# Substitutions in a nanobody against a Pseudomonas Rap1a domain protein

The nanobody covered a largely helical surface of its target, a Rap1a immunity protein domain-containing protein from Pseudomonas. Aspartates ran along this surface among hydrophobic side chains, with loops bordering the helices. All structures and binding effects described here came from computation, not from experiment.

Target sequence: MKPKILLAFVLVACCWGESAMAKGSQLLQQCQETLLIFDGGTSKHPADAARCLGTINGTVDGLDIANSFYSDQVKKDLPPVICWPDEAVTKDQSVRIIVKYLREHPEKLHMGNSLLITLALVSAFPCGKG

Starting nanobody: QVQLVESGGALVQPGGSLRLSCAASGFTSDVYGERWYRQAPGKEREWVAGIIPVIDYISYEDSVEGRFTISRDDARNTVYLQMNSLKPEDTAVYYCTKLEKGRDTYKTEEYWGQGTQVTVSS

Residues are numbered sequentially along each chain, not by an antibody scheme. In the starting model, the binder's CDR1 lay against target D61, D64 and I65 and reached D72 and D77. CDR2 covered target F69 and D72, the framework met K75 and D77, and CDR3 extended toward W84 and K91. Each variant was made from the current lead, meaning the best design so far, and compared with it. Substitutions were carried forward only when a variant became the lead.

1. D104E and T105V changed neighbors in CDR3, where D104 had made a backbone-to-backbone hydrogen bond with target K91 and T105 had bonded to the backbone of target V89. The variant ranked far worse than the starting design and could not be placed reliably on the target. Valine resembles threonine in shape but has no hydroxyl, so a lost hydrogen bond may have contributed, although the two substitutions were not separated.

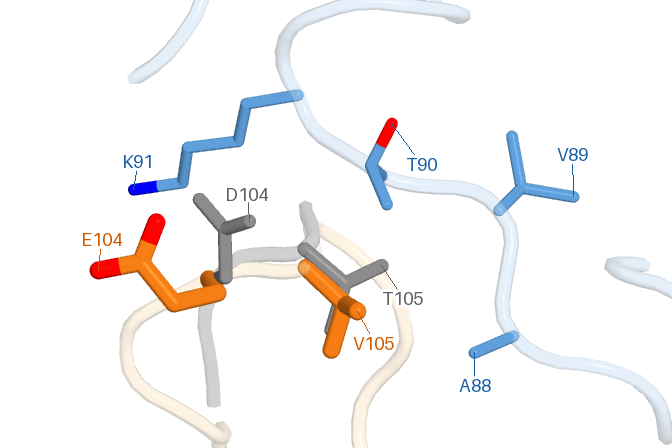
Binder D104E and T105V near target V89, T90 and K91, with old side chains in gray, new ones in orange and target residues in blue. Each close-up shows one of several predicted models, with close polar atoms joined by dashes; the discussion ignores those that don't recur across predictions.

2. V31T altered a CDR1 residue that rested against target I65, while T105V again removed the hydroxyl beside target V89. Predicted binding was much weaker, and the modelled arrangement was uncertain. Sharing T105V with the previous variant cast suspicion on that substitution, but it was never tested alone.

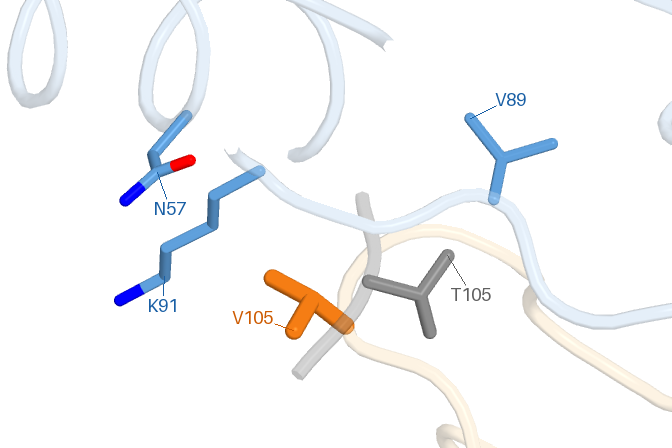
Binder T105V with target N57, V89 and K91.

3. Y106V replaced the CDR3 tyrosine that nestled among target I56, N57, V60, W84, K91 and S94. This single substitution was expected to reduce affinity sharply. No dependable complex emerged. A short, branched valine probably could not fill the space occupied by the ring, which suggested that the tyrosine anchored the loop.

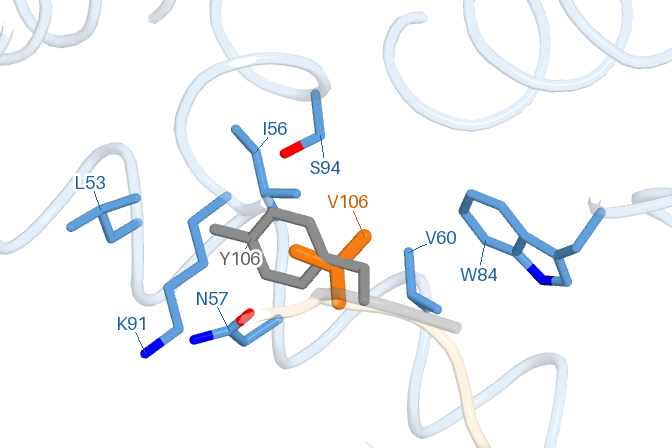
Binder Y106V among target I56, N57, V60, W84, K91 and S94.

4. V31W and D104W put tryptophans where the binder had touched target I65 and paired with the backbone of target K91. Predicted affinity was about the same. W31 lay against target D64 and I65, while binder Y32 lost its packing against both, so one contact may simply have replaced another. W104 kept the backbone bond, which needs no particular side chain.

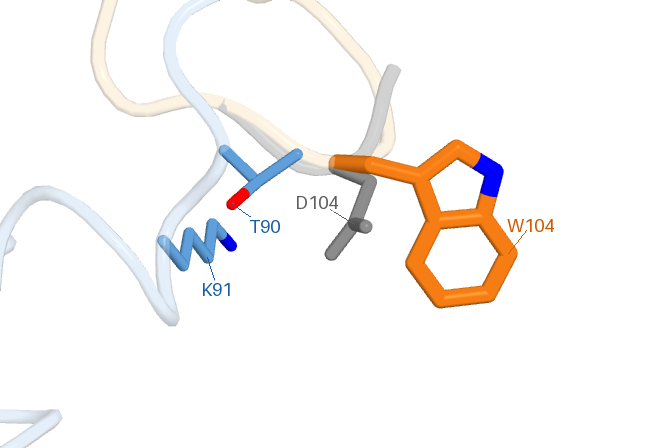
Binder D104W beside target T90 and K91.

5. G33V in CDR1 and I51T in CDR2 changed residues that only grazed target S68 and D72, respectively. The variant ranked level with the current lead. Both new side chains stayed at the margin of the interface, which probably explained the lack of effect. Elsewhere, binder Y32 and T105 lost their hydrogen bonds, perhaps offset by T105 settling against target V89 and binder E110 no longer sitting close to the like-charged target D77.

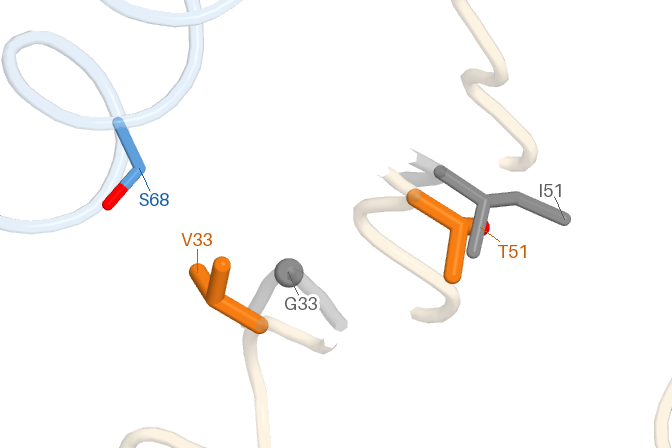
Binder G33V and I51T, shown with target S68.

6. R35Y removed the CDR1 arginine that formed salt bridges with target D72 and D77, and Y106M replaced the ring lodged by target V60 and W84. Predicted affinity was far lower, and the model gave no trustworthy contacts. Either the lost charge pairing or the exchange of a rigid ring for a flexible chain could have been responsible.

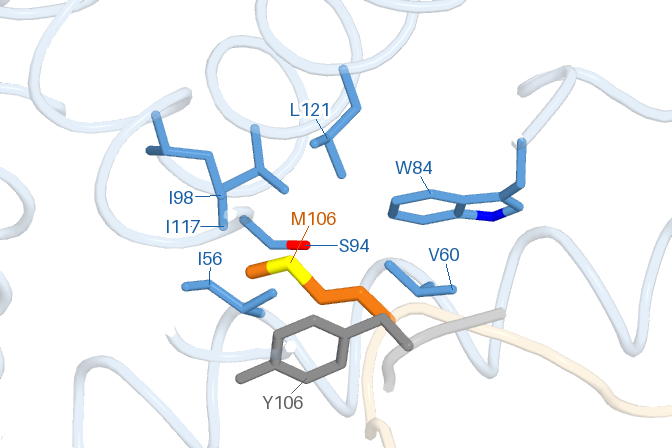
Binder Y106M, overlaid on the earlier design's pose, with target I56, V60, W84 and S94.

7. V31F enlarged the residue next to target I65, and K107L replaced a CDR3 lysine that lay along target W84 and hydrogen-bonded to the backbone of P85. The pair ranked far worse, with no well-defined binding mode. Since position 31 had accepted tryptophan in variant 4, K107L was the likelier cause. Leucine offers neither the reach nor the polar tip of lysine.

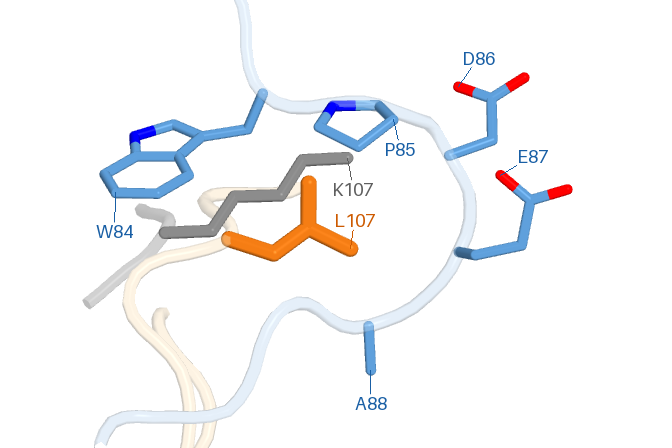
Binder K107L beside target W84, P85 and D86.

8. Y32R and K107W were made together. In CDR1, Y32 had hydrogen-bonded to target D61 and leaned on D64 and I65, while binder K107 had met target W84 and P85. Much weaker binding was predicted, and the nanobody's position was unresolved. A bulky indole may have fitted poorly in place of the slender lysine, though the arginine could not be cleared of blame.

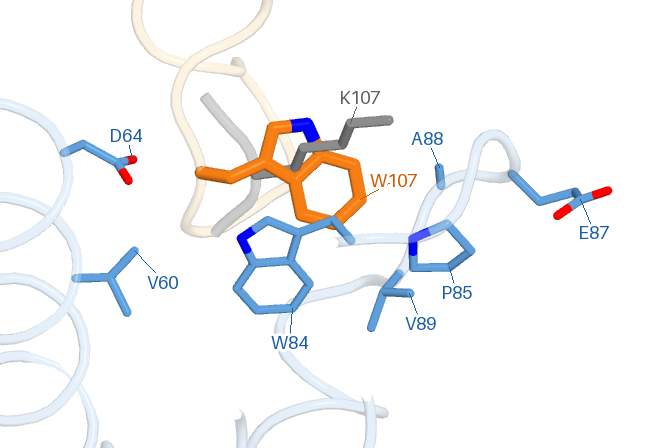
Binder K107W with target V60, D64, W84 and P85.

9. Y32T and R35S shortened two CDR1 side chains, the first in contact with target D61, D64 and I65 and the second paired with D72 and D77. Together they were expected to reduce affinity greatly. The complex was too uncertain to interpret, but small neutral residues plausibly fell short of these aspartates. Both variants that removed R35 fared badly, each with a second substitution present.

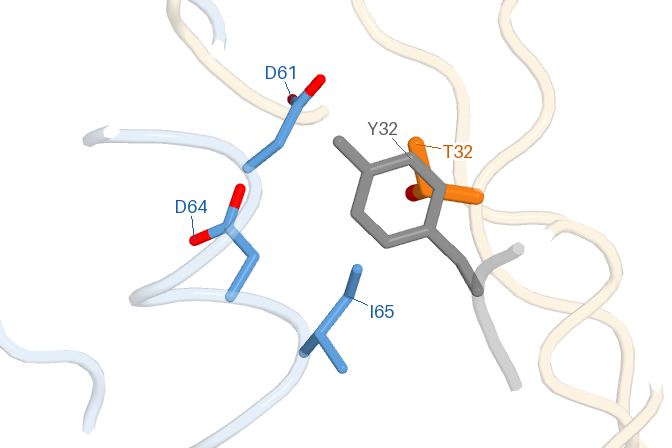
Binder Y32T facing target D61, D64 and I65.

10. Y32K changed only the tyrosine that bonded to target D61 and touched D64 and I65. Predicted binding was stronger, and this variant became the current lead. K32 lay against all three residues, formed a salt bridge with D61 and bonded through its backbone to target S68. Binder K101 also gained a hydrogen bond to target N57. Lysine probably suited the site because its hydrocarbon stem preserved the packing while its charge complemented the acidic helix.

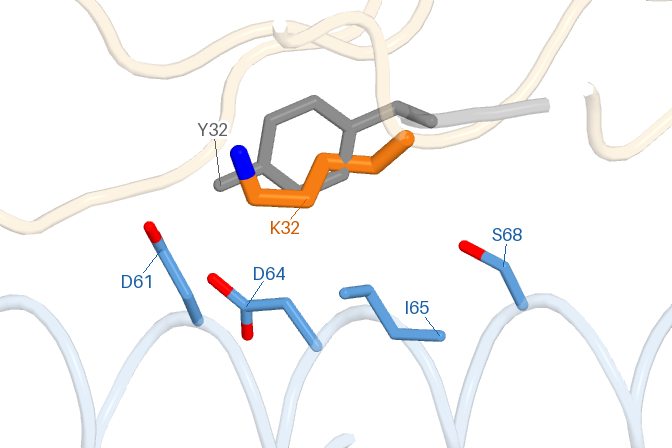
Binder Y32K with target D61, D64, I65 and S68.

11. I52V and I55L reshaped two hydrophobic CDR2 residues. In the current lead, I52 touched target S68, F69 and D72, and I55 touched F69. The variant ranked better, so both substitutions were carried forward with K32. V52 kept S68 and F69 but left D72, while L55 spanned target I65 and F69. The pair seemed to fit this hydrophobic patch more closely, although neither could be credited separately.

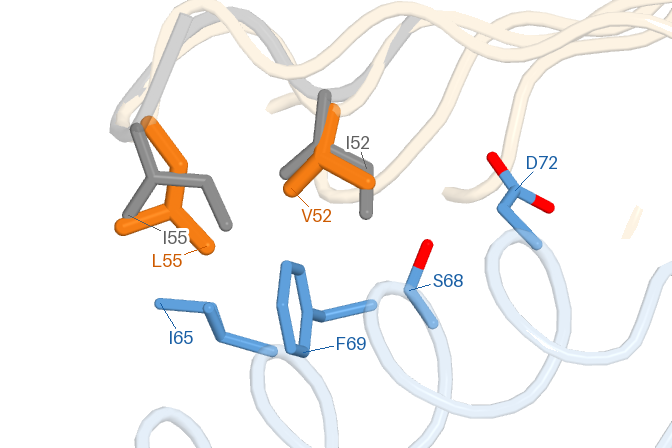
Binder I52V and I55L near target I65, S68, F69 and D72.

12. V52R put a long, charged side chain where valine had rested on target S68 and F69. Predicted affinity was much lower. R52 made a salt bridge with target D72 and kept S68, but lost F69, and binder W47 lost its hydrogen bond to D72. The new charge pair apparently could not repay those losses, perhaps because binder R35 already engaged that aspartate.

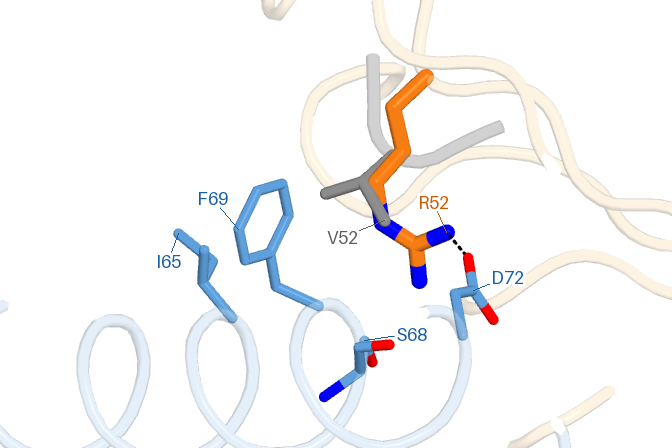
Binder V52R with target S68, F69 and D72.

13. D30M replaced a CDR1 aspartate close to the like-charged target D61, and T108V replaced a CDR3 threonine that touched and hydrogen-bonded to target D64. This variant ranked worse. M30 only brushed target I65, and V108 stayed against D64 without the bond. Other CDR3 contacts shifted, with Y106 and K107 gaining polar interactions while K101 and D104 lost theirs to target N57 and K91. A nonpolar group against a carboxylate was a plausible cost, though it was not isolated.

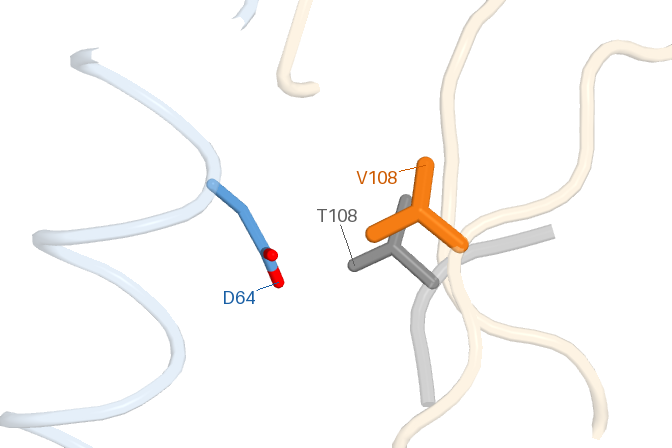
Binder T108V next to target D64.

14. L55Q and Y57P altered CDR2, where L55 had covered target I65 and F69 and Y57 had lain across F69, D72 and Q73. The substitutions were expected to reduce affinity. Neither new residue held a consistent contact, and binder V52 and V54 lost touch with target S68 and I65. Uncovering the hydrophobic patch probably outweighed the framework contacts gained at target K75 and D77.

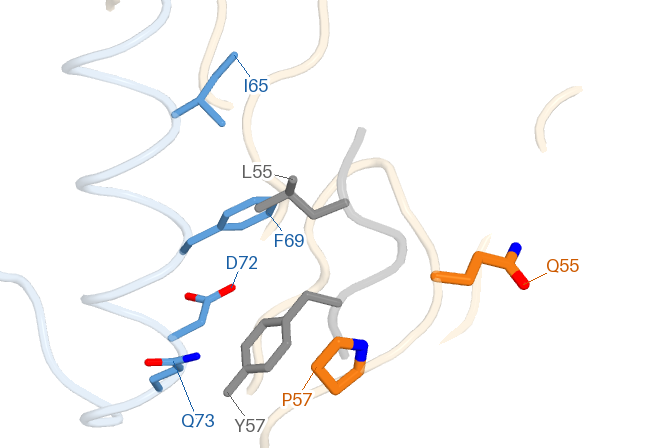
Binder L55Q and Y57P with target I65, F69, D72 and Q73.

15. D30S, on its own, removed the binder's negative charge near target D61. Predicted binding was essentially unchanged, and the lead kept D30. The serine made no lasting contact with the target. Any repulsion between the two aspartates was therefore probably mild.

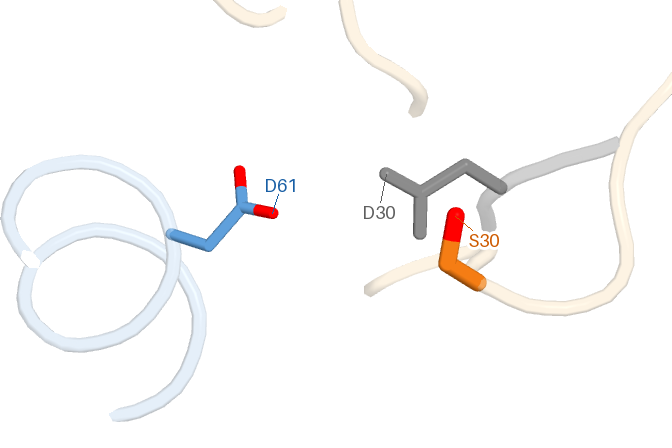
Binder D30S and target D61.

16. Y57W enlarged the ring lying over target F69, D72 and Q73, and K101H replaced a CDR3 lysine that bonded to target N57 and formed a salt bridge with D61. Lower affinity was predicted. W57 retained only F69, H101 scarcely reached D61, and binder S59 and T105 lost their bonds to the target backbone. Both sites gave up contacts, so either could have contributed.

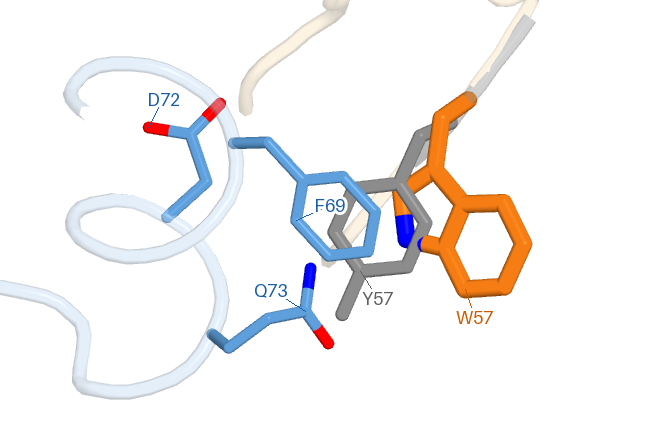
Binder Y57W beside target F69, D72 and Q73.

17. G33L added a side chain where glycine had just skimmed target S68, and T108H enlarged the residue bonded to target D64. The variant ranked far worse. L33 met target I65 and S68, and H108 touched D61 and D64 while keeping a hydrogen bond to D64. Binder K32, however, lost both its packing and its salt bridge with D61. The added bulk may have crowded that lysine away from its partner.

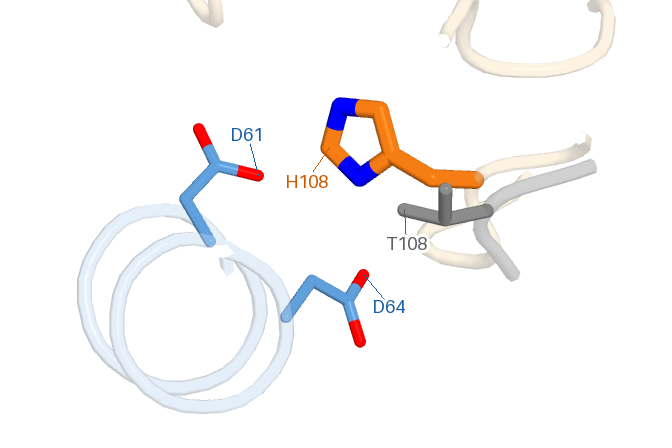
Binder T108H with target D61 and D64.

18. G33R and T108S changed the same glycine near target S68 and the same threonine on target D64. The pair was expected to enhance affinity, and the variant became the current lead. R33 rested against S68, S108 kept the bond to D64, and binder K32 held its salt bridge while losing its backbone bond to S68. Binder Y106 gained a bond to the backbone of target L53, and binder E110 no longer sat close to target D77. A compact hydroxyl and extra positive charge may both have suited this acidic surface, but R33 formed no salt bridge and neither substitution was tested alone.

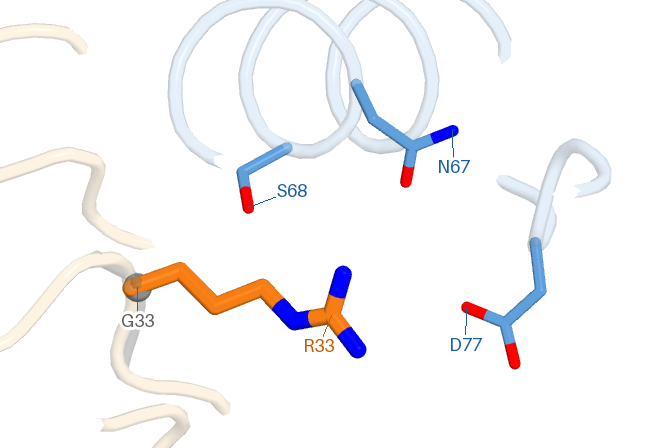
Binder G33R with target N67, S68 and D77.

Variant 18 was the best design overall. It carried Y32K, G33R, I52V, I55L and T108S, ranked far better than the starting nanobody, and had a confidently modelled interface.

Final nanobody: QVQLVESGGALVQPGGSLRLSCAASGFTSDVKRERWYRQAPGKEREWVAGIVPVLDYISYEDSVEGRFTISRDDARNTVYLQMNSLKPEDTAVYYCTKLEKGRDTYKSEEYWGQGTQVTVSS

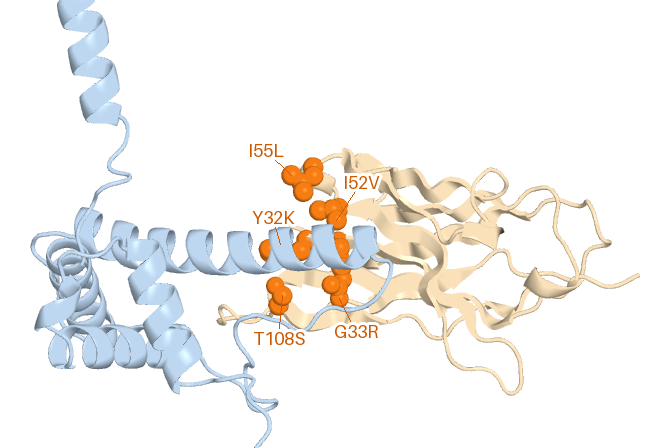
The whole final complex, with the target in pale blue, the binder in pale orange and the side chains that differ from the start as orange spheres.

The predictions favored a binder that met the target's aspartates with well-placed positive and polar groups. Binder K32 and K101 paired with target D61, R35 paired with D72 and D77, and a small hydroxyl residue at binder position 108 bonded to D64. Of these, only the benefit of K32 was shown by a single substitution. Arginine at binder position 33 was favored in combination with S108.

The predictions also favored covering two hydrophobic sites. In CDR3, the ring of Y106 occupied the site by target I56, V60 and W84, flanked by binder T105 and K107, which bonded to the target backbone. In CDR2, aliphatic residues at positions 52 and 55 and tyrosine at 57 covered the area around target I65, S68 and F69. Binder positions 30, 31, 51 and 104 appeared more tolerant, each accepting a substitution without net gain.

The clearest things to avoid were shrinking binder Y106 to valine and putting arginine at position 52. Paired substitutions also argued against replacing R35, K101, T105 or K107, removing the CDR2 cover from target F69, and placing a nonpolar or bulky residue at position 108. Added contacts, even a salt bridge, did not raise predicted affinity when they came at the expense of the binder's hold on target D61 or F69.